Mutating a nanobody against a Streptosporangiaceae anti-sigma factor antagonist

The starting design is a 125-residue nanobody modelled against an anti-sigma factor antagonist from Streptosporangiaceae, possibly a single domain of that protein. Every structure and binding outcome here comes from computation, not measurement.

Target: MDPSSCTHPLWMVCRVTGEVDIATAHALREHLLTALDQPGHRILLDLSAVTFMDASGLDVLVFVKRMAVRRGGALRLLAPPAAICRLLTASGLLGHFAMSHELEAPEQTELILPAT

Starting nanobody: DVQLVESGGGLVNPGGSLRLSCAASGRTLSRSIMGWFRQAPGKEREFVVAILRNVPIDDAVSLEGRFTISRDNAKNTVYLQINSLRPEDTAVYYCASFKRGGWVVPIREENADYWGQGTLVTVSS

Predicted starting complex, target first:
Amino acid sequence: MDPSSCTHPLWMVCRVTGEVDIATAHALREHLLTALDQPGHRILLDLSAVTFMDASGLDVLVFVKRMAVRRGGALRLLAPPAAICRLLTASGLLGHFAMSHELEAPEQTELILPAT
Amino acid sequence: DVQLVESGGGLVNPGGSLRLSCAASGRTLSRSIMGWFRQAPGKEREFVVAILRNVPIDDAVSLEGRFTISRDNAKNTVYLQINSLRPEDTAVYYCASFKRGGWVVPIREENADYWGQGTLVTVSS
Repeated sequence: MDPSSCTHPLWMVCRVTGEVDIATAHALREHLLTALDQPGHRILLDLSAVTFMDASGLDVLVFVKRMAVRRGGALRLLAPPAAICRLLTASGLLGHFAMSHELEAPEQTELILPAT
Repeated sequence: DVQLVESGGGLVNPGGSLRLSCAASGRTLSRSIMGWFRQAPGKEREFVVAILRNVPIDDAVSLEGRFTISRDNAKNTVYLQINSLRPEDTAVYYCASFKRGGWVVPIREENADYWGQGTLVTVSS
């Protein structure tokens, strides 16, 4: 066996935009499974630009997480909009996903531009 | 023409701490994925940690929480705080940026579009 072929833990950062519903969920699932086939089997799924998600989108998340864990990897959600968090809560799934939320920059950060 | 300049490396005793900096010029990288890699003598360059906007991407298990990445967008600078330093942390530490093309960005050295020259961290044994 060739230990030099062992994979290093690698994150695949995937950004989803638009709507995740019955019309788009299958394509999302297939893209995420392809990303999961990379060494490490780790996906950071950036949901910050998702405008809508329904139950078909939740099914994709559950399925991909299950596949990631089965392969020794992970699925983390980045910045799910409040509507997605509400959907996860209503479905009893909020605690099933590792999540990271962006801290919003204070508006005062923009006021510092002329500091010198 | 992006340049990345690392600084803050040096000789440190075991158990000590260092803060590495990666200052970017030529383009604002606040929305880019920025990462730290390291290369110990005789080894391949390996991933340490990255940051997407203001969210760390790390392998917390393998790093035992000793490495903390942060970003100051006003200074176009990324930091790596290394605590509880051990002799095996001795390496040249490199800052890298990742182009956000397509919907997927693999965080591996082949996909970095810019590299710094590196800063040496030596932990005495």

Numbering runs sequentially along each chain, without an antibody scheme. The nanobody's CDR3 lies along target residues Trp11 to Arg15, hydrogen bonding backbone to backbone, while its Trp103 reaches a target helix. CDR2 covers target Leu44 and Leu78 and forms salt bridges nearby. Each trial mutates the working design, the best nanobody so far, and is compared with it.

Trial 1. Is Asn54Gly tolerated without loss of affinity? Result: Yes, predicted affinity is about unchanged. In CDR2, Asn54 hydrogen bonds to the backbone of target Leu103, which glycine only grazes. That bond appears dispensable, but with no gain the working design stays.

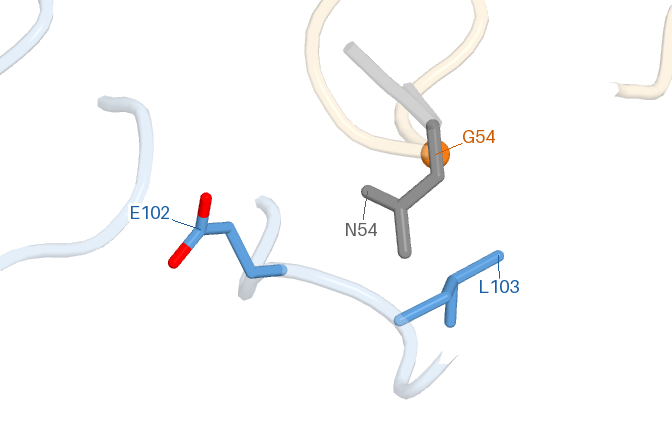
Asn54Gly beside target Glu102 and Leu103, with the old side chain gray, the new one orange and target residues blue. Here and below, any dashes link polar atoms that lie close in one sampled model; a bond that most other predictions lack is treated as absent in the text.

Trial 2. Where does Trp103Ile + Arg108His land relative to the working design? Result: Below it in predicted binding. In CDR3, Trp103 packs against target Cys14, His31 and Leu32, while Arg108 touches target Leu10 and hydrogen bonds to Gln38. Both replacements have less reach, but the variant has no reliable pose to show which loss matters.

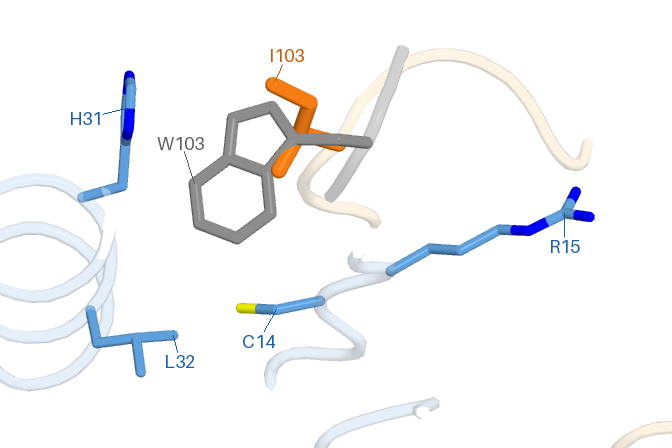
Trp103Ile with target Cys14, Arg15, His31 and Leu32.

Trial 3. What is the expected binding outcome of Asn54Phe + Ile107Leu? Result: Likely much impaired. Phenylalanine puts bulk where Asn54 made a polar contact. Ile107, in CDR3, rests on target Trp11 and Val13 and shares a backbone hydrogen bond with Trp11; leucine branches differently and may fit poorly there. The variant's placement is uncertain, and either mutation could be responsible.

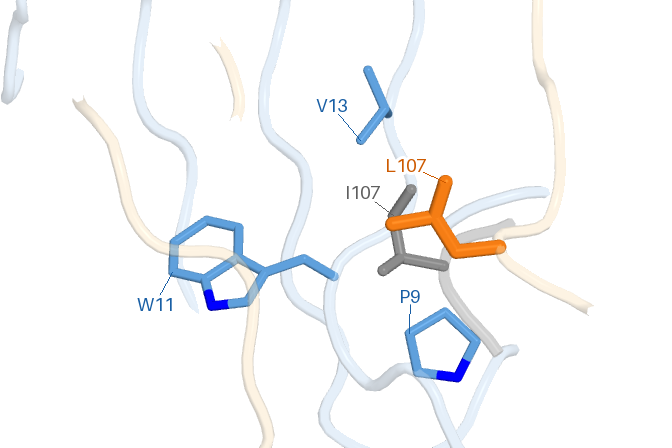
Ile107Leu with target Pro9, Trp11 and Val13.

Trial 4. If Trp103Met were made, would binding suffer? Result: Yes, it is predicted to suffer. No dependable pose emerges, but this mutation stands alone, so the loss traces to position 103. Methionine is hydrophobic too, which suggests that tryptophan's broad ring matters for spanning target Cys14 and the helix residues His31 and Leu32.

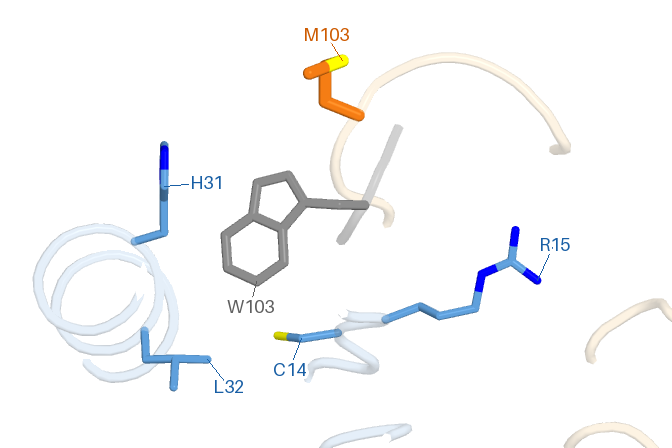
Trp103Met laid onto the earlier design's pose, with target Cys14, Arg15, His31 and Leu32.

Trial 5. Suppose Pro56Val + Asp59Lys were present. Would the nanobody become a poorer binder? Result: Yes, a far poorer one in the prediction, with no settled pose. Asp59 forms a salt bridge with target Arg42, so lysine could turn attraction into repulsion. Pro56 makes no lasting target contact, although its rigidity may help shape CDR2.

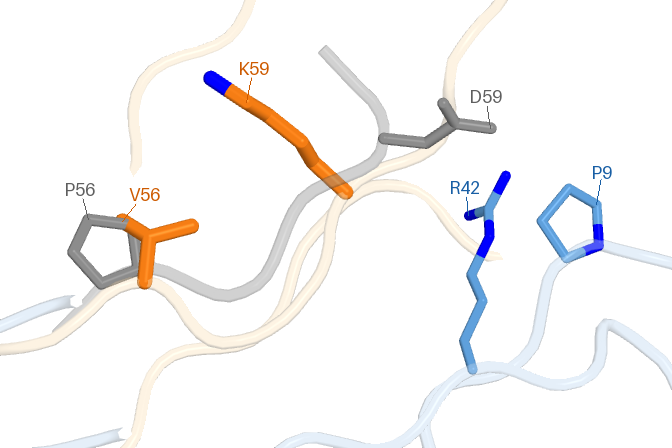
Pro56Val + Asp59Lys laid onto the earlier design's pose, with target Pro9 and Arg42.

Trial 6. Does Asp59Tyr + Val105Thr strengthen binding? Result: No, modelled binding gets weaker. Tyrosine lacks the charge for the salt bridge to target Arg42. Threonine could keep Val105's backbone hydrogen bond to target Val13, but adds polarity to CDR3. With no trustworthy pose, the effects cannot be separated.

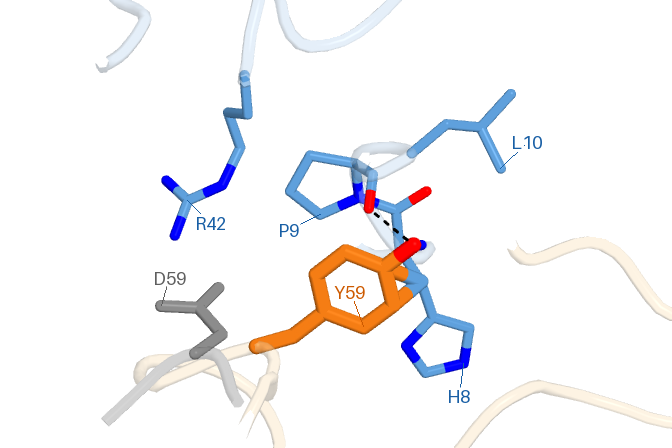
Asp59Tyr with target His8, Pro9, Leu10 and Arg42.

Trial 7. Is Leu52Tyr + Ile57Met + Arg100Met tolerated without loss of affinity? Result: Yes, and predicted affinity improves. In CDR2, Leu52 touched only target Leu78; tyrosine also covers Val13, Leu44 and Asp46, and hydrogen bonds to Asp46. Met57 keeps isoleucine's contacts with target Trp11 and Leu44 and adds Val13. In CDR3, Arg100 sat near the like charge of target Arg15, whereas neutral methionine packs against Arg15 and Val13. The pose shifts, bringing nanobody Val55 onto target Leu44 and giving nanobody Asp58 a backbone hydrogen bond with target Arg42. Fuller packing and less repulsion plausibly help, though no mutation is isolated. All three enter the working design.

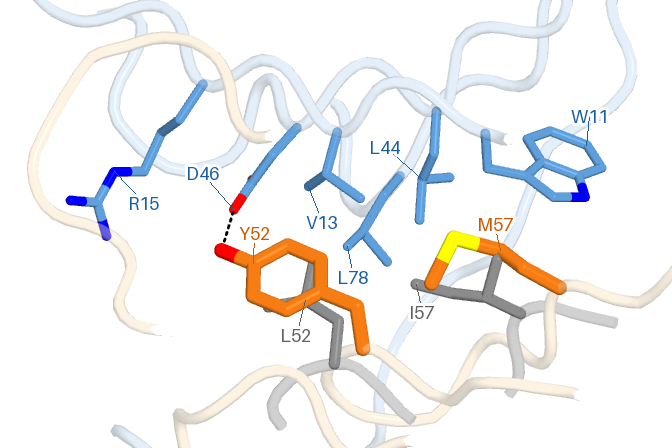
Leu52Tyr + Ile57Met with target Trp11, Val13, Arg15, Leu44, Asp46 and Leu78.

Trial 8. Where does Asn54Gly land relative to this working design? Result: Above it in predicted binding, so it is kept. Asn54 now only brushes target Leu103, and glycine makes no steady contact, so contacts do not explain the gain. Perhaps backbone flexibility suits the shifted CDR2. The same mutation was neutral in trial 1, showing that its effect depends on the background.

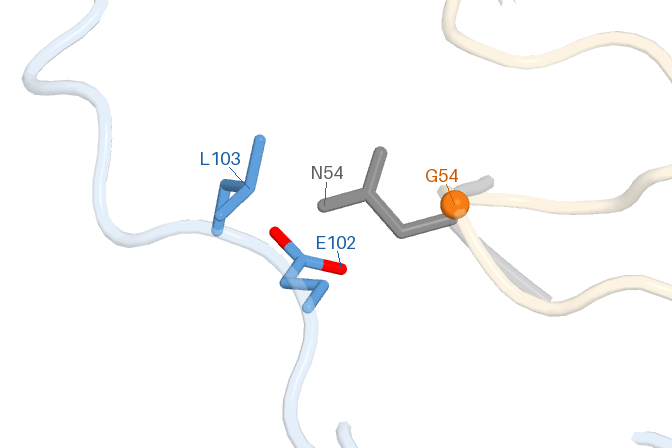
Asn54Gly with target Glu102 and Leu103.

Trial 9. What binding outcome is expected for Met57Leu + Trp103Asp + Val105Thr? Result: Likely far weaker binding. Leu57 retains target Trp11 and Leu44 but loses Val13. Asp103 and Thr105 keep their backbone hydrogen bonds, yet the packing on target Cys14, His31 and Leu32 disappears. The pose shifts: nanobody Phe47 moves from target Trp11 to Leu10, and hydrogen bonds to target Arg42 and Gln38 are lost. A small, charged residue on a largely nonpolar patch is a plausible contributor.

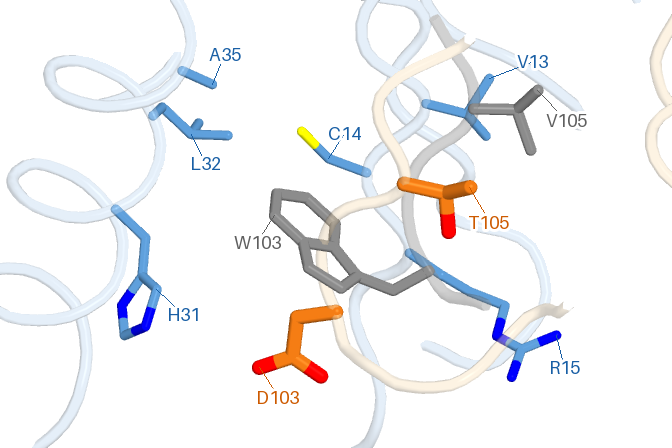
Trp103Asp + Val105Thr with target Val13, Cys14, Arg15, His31, Leu32 and Ala35.

Trial 10. If Ile33Phe + Ile107Leu were made, would binding suffer? Result: Yes, severely, according to the prediction. Phe33 in CDR1 touches target Val13 as isoleucine did. Leu107, however, gives up the backbone bond to target Trp11 and the packing on Trp11 and Val13, meeting Leu10 instead. As the pose shifts, nanobody Phe47 and Asp58 also lose target Trp11, and Met100 loses target Val13. Both Leu107 variants fare badly, although the larger Phe33 may share the blame here.

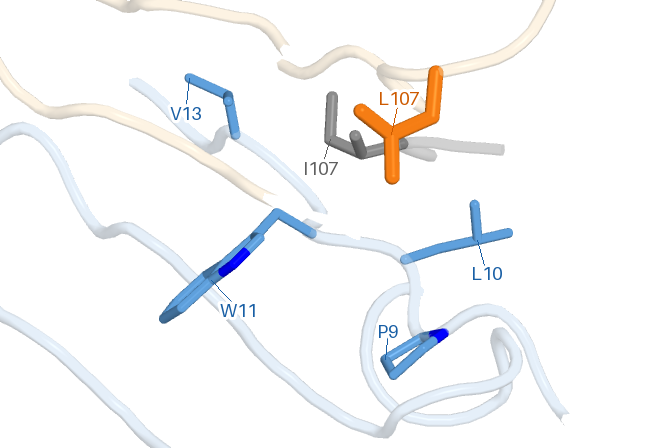
Ile107Leu with target Pro9, Leu10, Trp11 and Val13.

Trial 11. Suppose Met100Asp + Val105Phe were present. Would the nanobody bind less well? Result: Yes, it is computed to bind far less well. Aspartate might pair with target Arg15, but it sacrifices methionine's nonpolar contact with target Val13. Phenylalanine could crowd the spot where Val105 bonds to that same residue's backbone. The pose is too uncertain to confirm either idea.

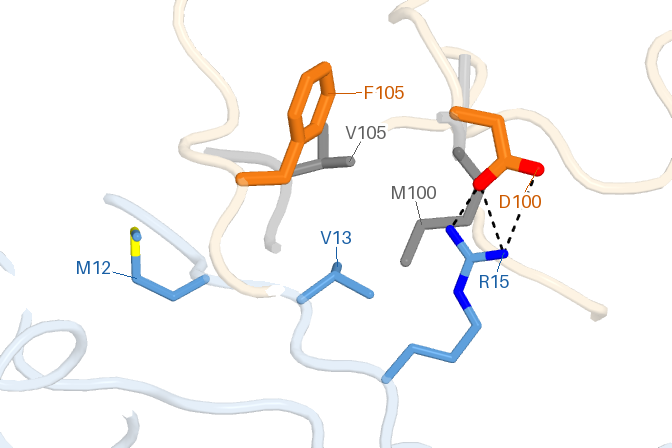
Met100Asp + Val105Phe with target Met12, Val13 and Arg15.

Trial 12. Does Trp103Met strengthen binding in the current background? Result: No, predicted binding weakens. Methionine keeps the backbone bond to target Arg15 and touches His31, but loses Cys14 and Leu32. Framework Phe47 also comes off target Trp11. The slimmer side chain apparently covers too little of the patch.

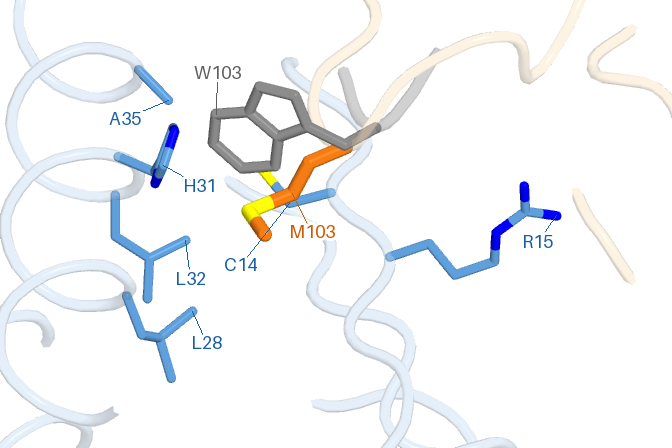
Trp103Met with target Cys14, Arg15, Leu28, His31, Leu32 and Ala35.

Trial 13. Is Met57Gln tolerated without loss of affinity? Result: No, predicted affinity falls sharply, and no convincing pose remains. Met57 lies against target Trp11, Val13 and Leu44. Glutamine is similar in length, so the likely problem is its polar amide, which would shed water to meet hydrophobic neighbours.

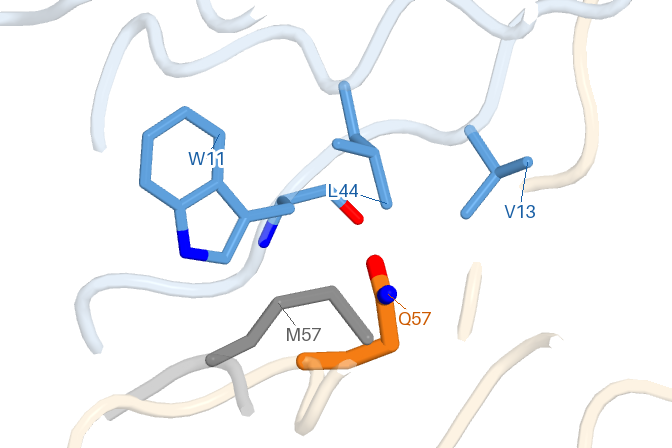
Met57Gln with target Trp11, Val13 and Leu44.

Trial 14. Where does Ser32Asp + Ile107Val land relative to the working design? Result: Above it in modelled binding, and both mutations are carried forward. Neither serine nor aspartate at CDR1 position 32 contacts the target steadily. Val107 keeps the backbone bond and packing with target Trp11 but loses Val13. These contacts do not account for the gain. Unlike leucine, valine shares isoleucine's beta branching, which may preserve the extended backbone.

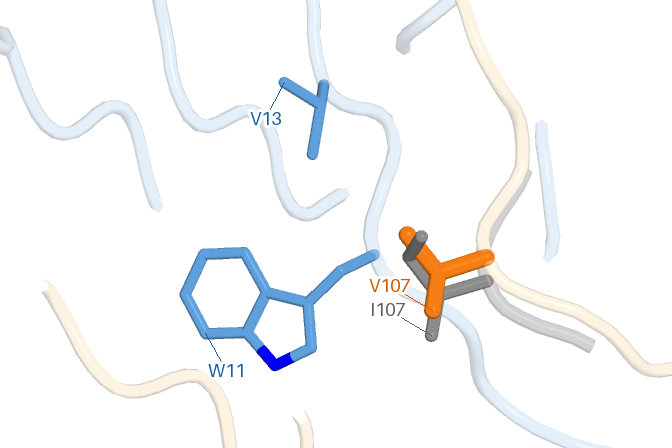
Ile107Val with target Trp11 and Val13.

Trial 15. What is the expected outcome of Trp103Met in this working design? Result: Binding is likely impaired. Methionine again holds target Arg15 and His31 while losing Cys14 and Leu32. Elsewhere, nanobody Asp59 gains contact with target Pro9, and Val55 loses target Ser100. The preference for tryptophan thus persists across backgrounds.

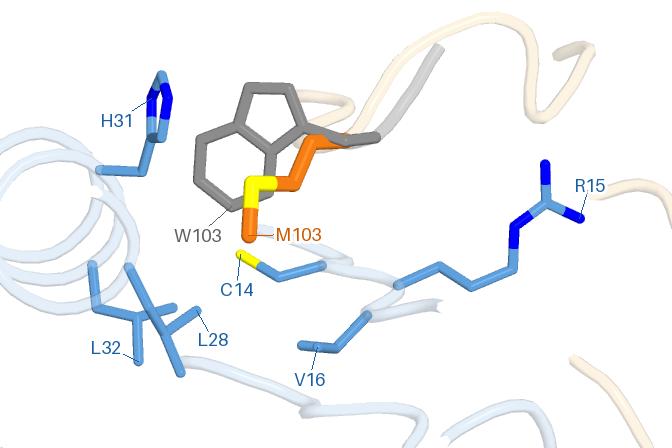
Trp103Met with target Cys14, Arg15, Val16, Leu28, His31 and Leu32.

Trial 16. If Met57Leu + Asp58Glu were made, would binding suffer? Result: No, it is predicted to hold about steady, and the working design stays. Leu57 keeps target Trp11 and Leu44 but loses Val13; Glu58 keeps the backbone bond with target Trp11 but not Arg42. Nanobody Phe47 and Val55 also lose contacts, apparently at little cost. This suggests that Leu57 was not the main problem in trial 9.

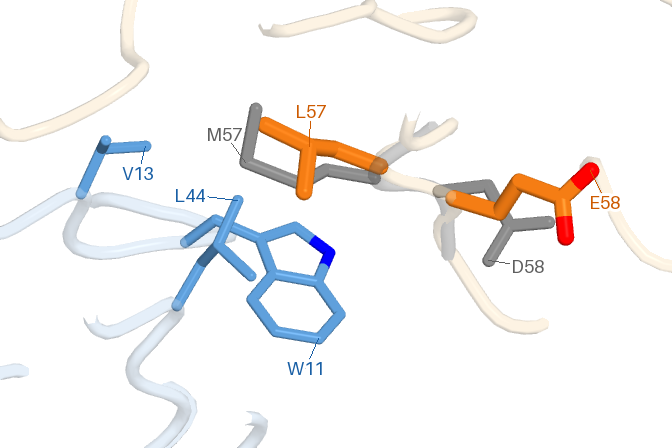
Met57Leu + Asp58Glu with target Trp11, Val13 and Leu44.

Trial 17. Suppose Trp103Ser + Val104Ile were present. Would the nanobody become a poorer binder? Result: Yes, it is expected to be poorer, and the working design stays. Serine retains only the backbone bond to target Arg15. Ile104 keeps valine's contact with target Cys14 and adds His31, but seemingly cannot make up for the missing ring.

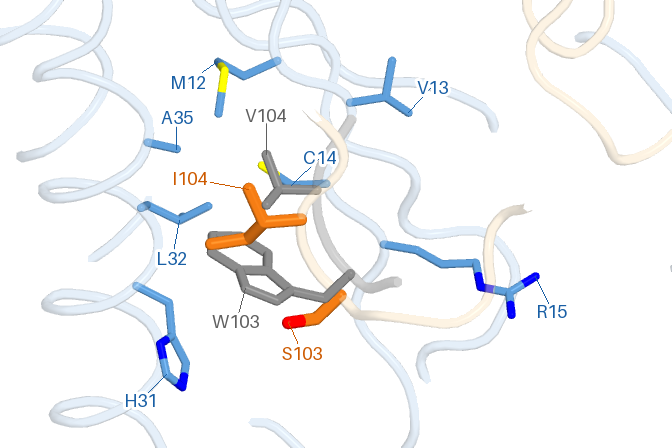
Trp103Ser + Val104Ile with target Met12, Val13, Cys14, Arg15, His31, Leu32 and Ala35.

The best design overall comes from trial 14 and carries Ser32Asp + Leu52Tyr + Asn54Gly + Ile57Met + Arg100Met + Ile107Val. Its predicted binding is far better than the starting design's, with moderate confidence in the interface. In this model, the Gly54 backbone and framework residues Arg71 and Asn73 also engage target Glu104.

Final nanobody: DVQLVESGGGLVNPGGSLRLSCAASGRTLSRDIMGWFRQAPGKEREFVVAIYRGVPMDDAVSLEGRFTISRDNAKNTVYLQINSLRPEDTAVYYCASFKMGGWVVPVREENADYWGQGTLVTVSS

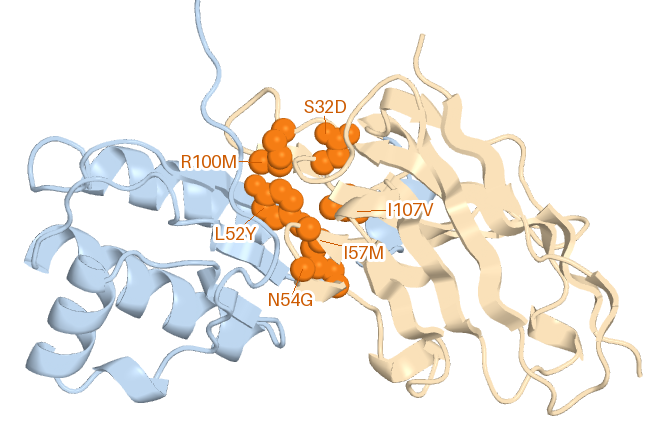
The whole final complex, with the target pale blue, the nanobody pale orange and side chains that differ from the start as orange spheres.

Against this target, the predictions favor a CDR3 whose positions 103, 105 and 107 pair with the backbone of target Arg15, Val13 and Trp11, flanked by hydrophobic packing. The clearest preferences, supported by single mutations, are the large ring of Trp103 over target Cys14, His31 and Leu32, and a nonpolar residue such as Met57 against target Trp11 and Leu44. Gly54 helps once the pose has shifted.

On the evidence of combined mutations, the predictions also favor Tyr52, which both packs and hydrogen bonds to target Asp46, neutral Met100 beside target Arg15, valine at 105, and beta-branched valine or isoleucine at 107. They disfavor smaller side chains at 103 and polar glutamine at 57. Less certainly, they argue against leucine at 107, threonine or phenylalanine at 105, a charge at 100, and replacing Asp59 near target Arg42.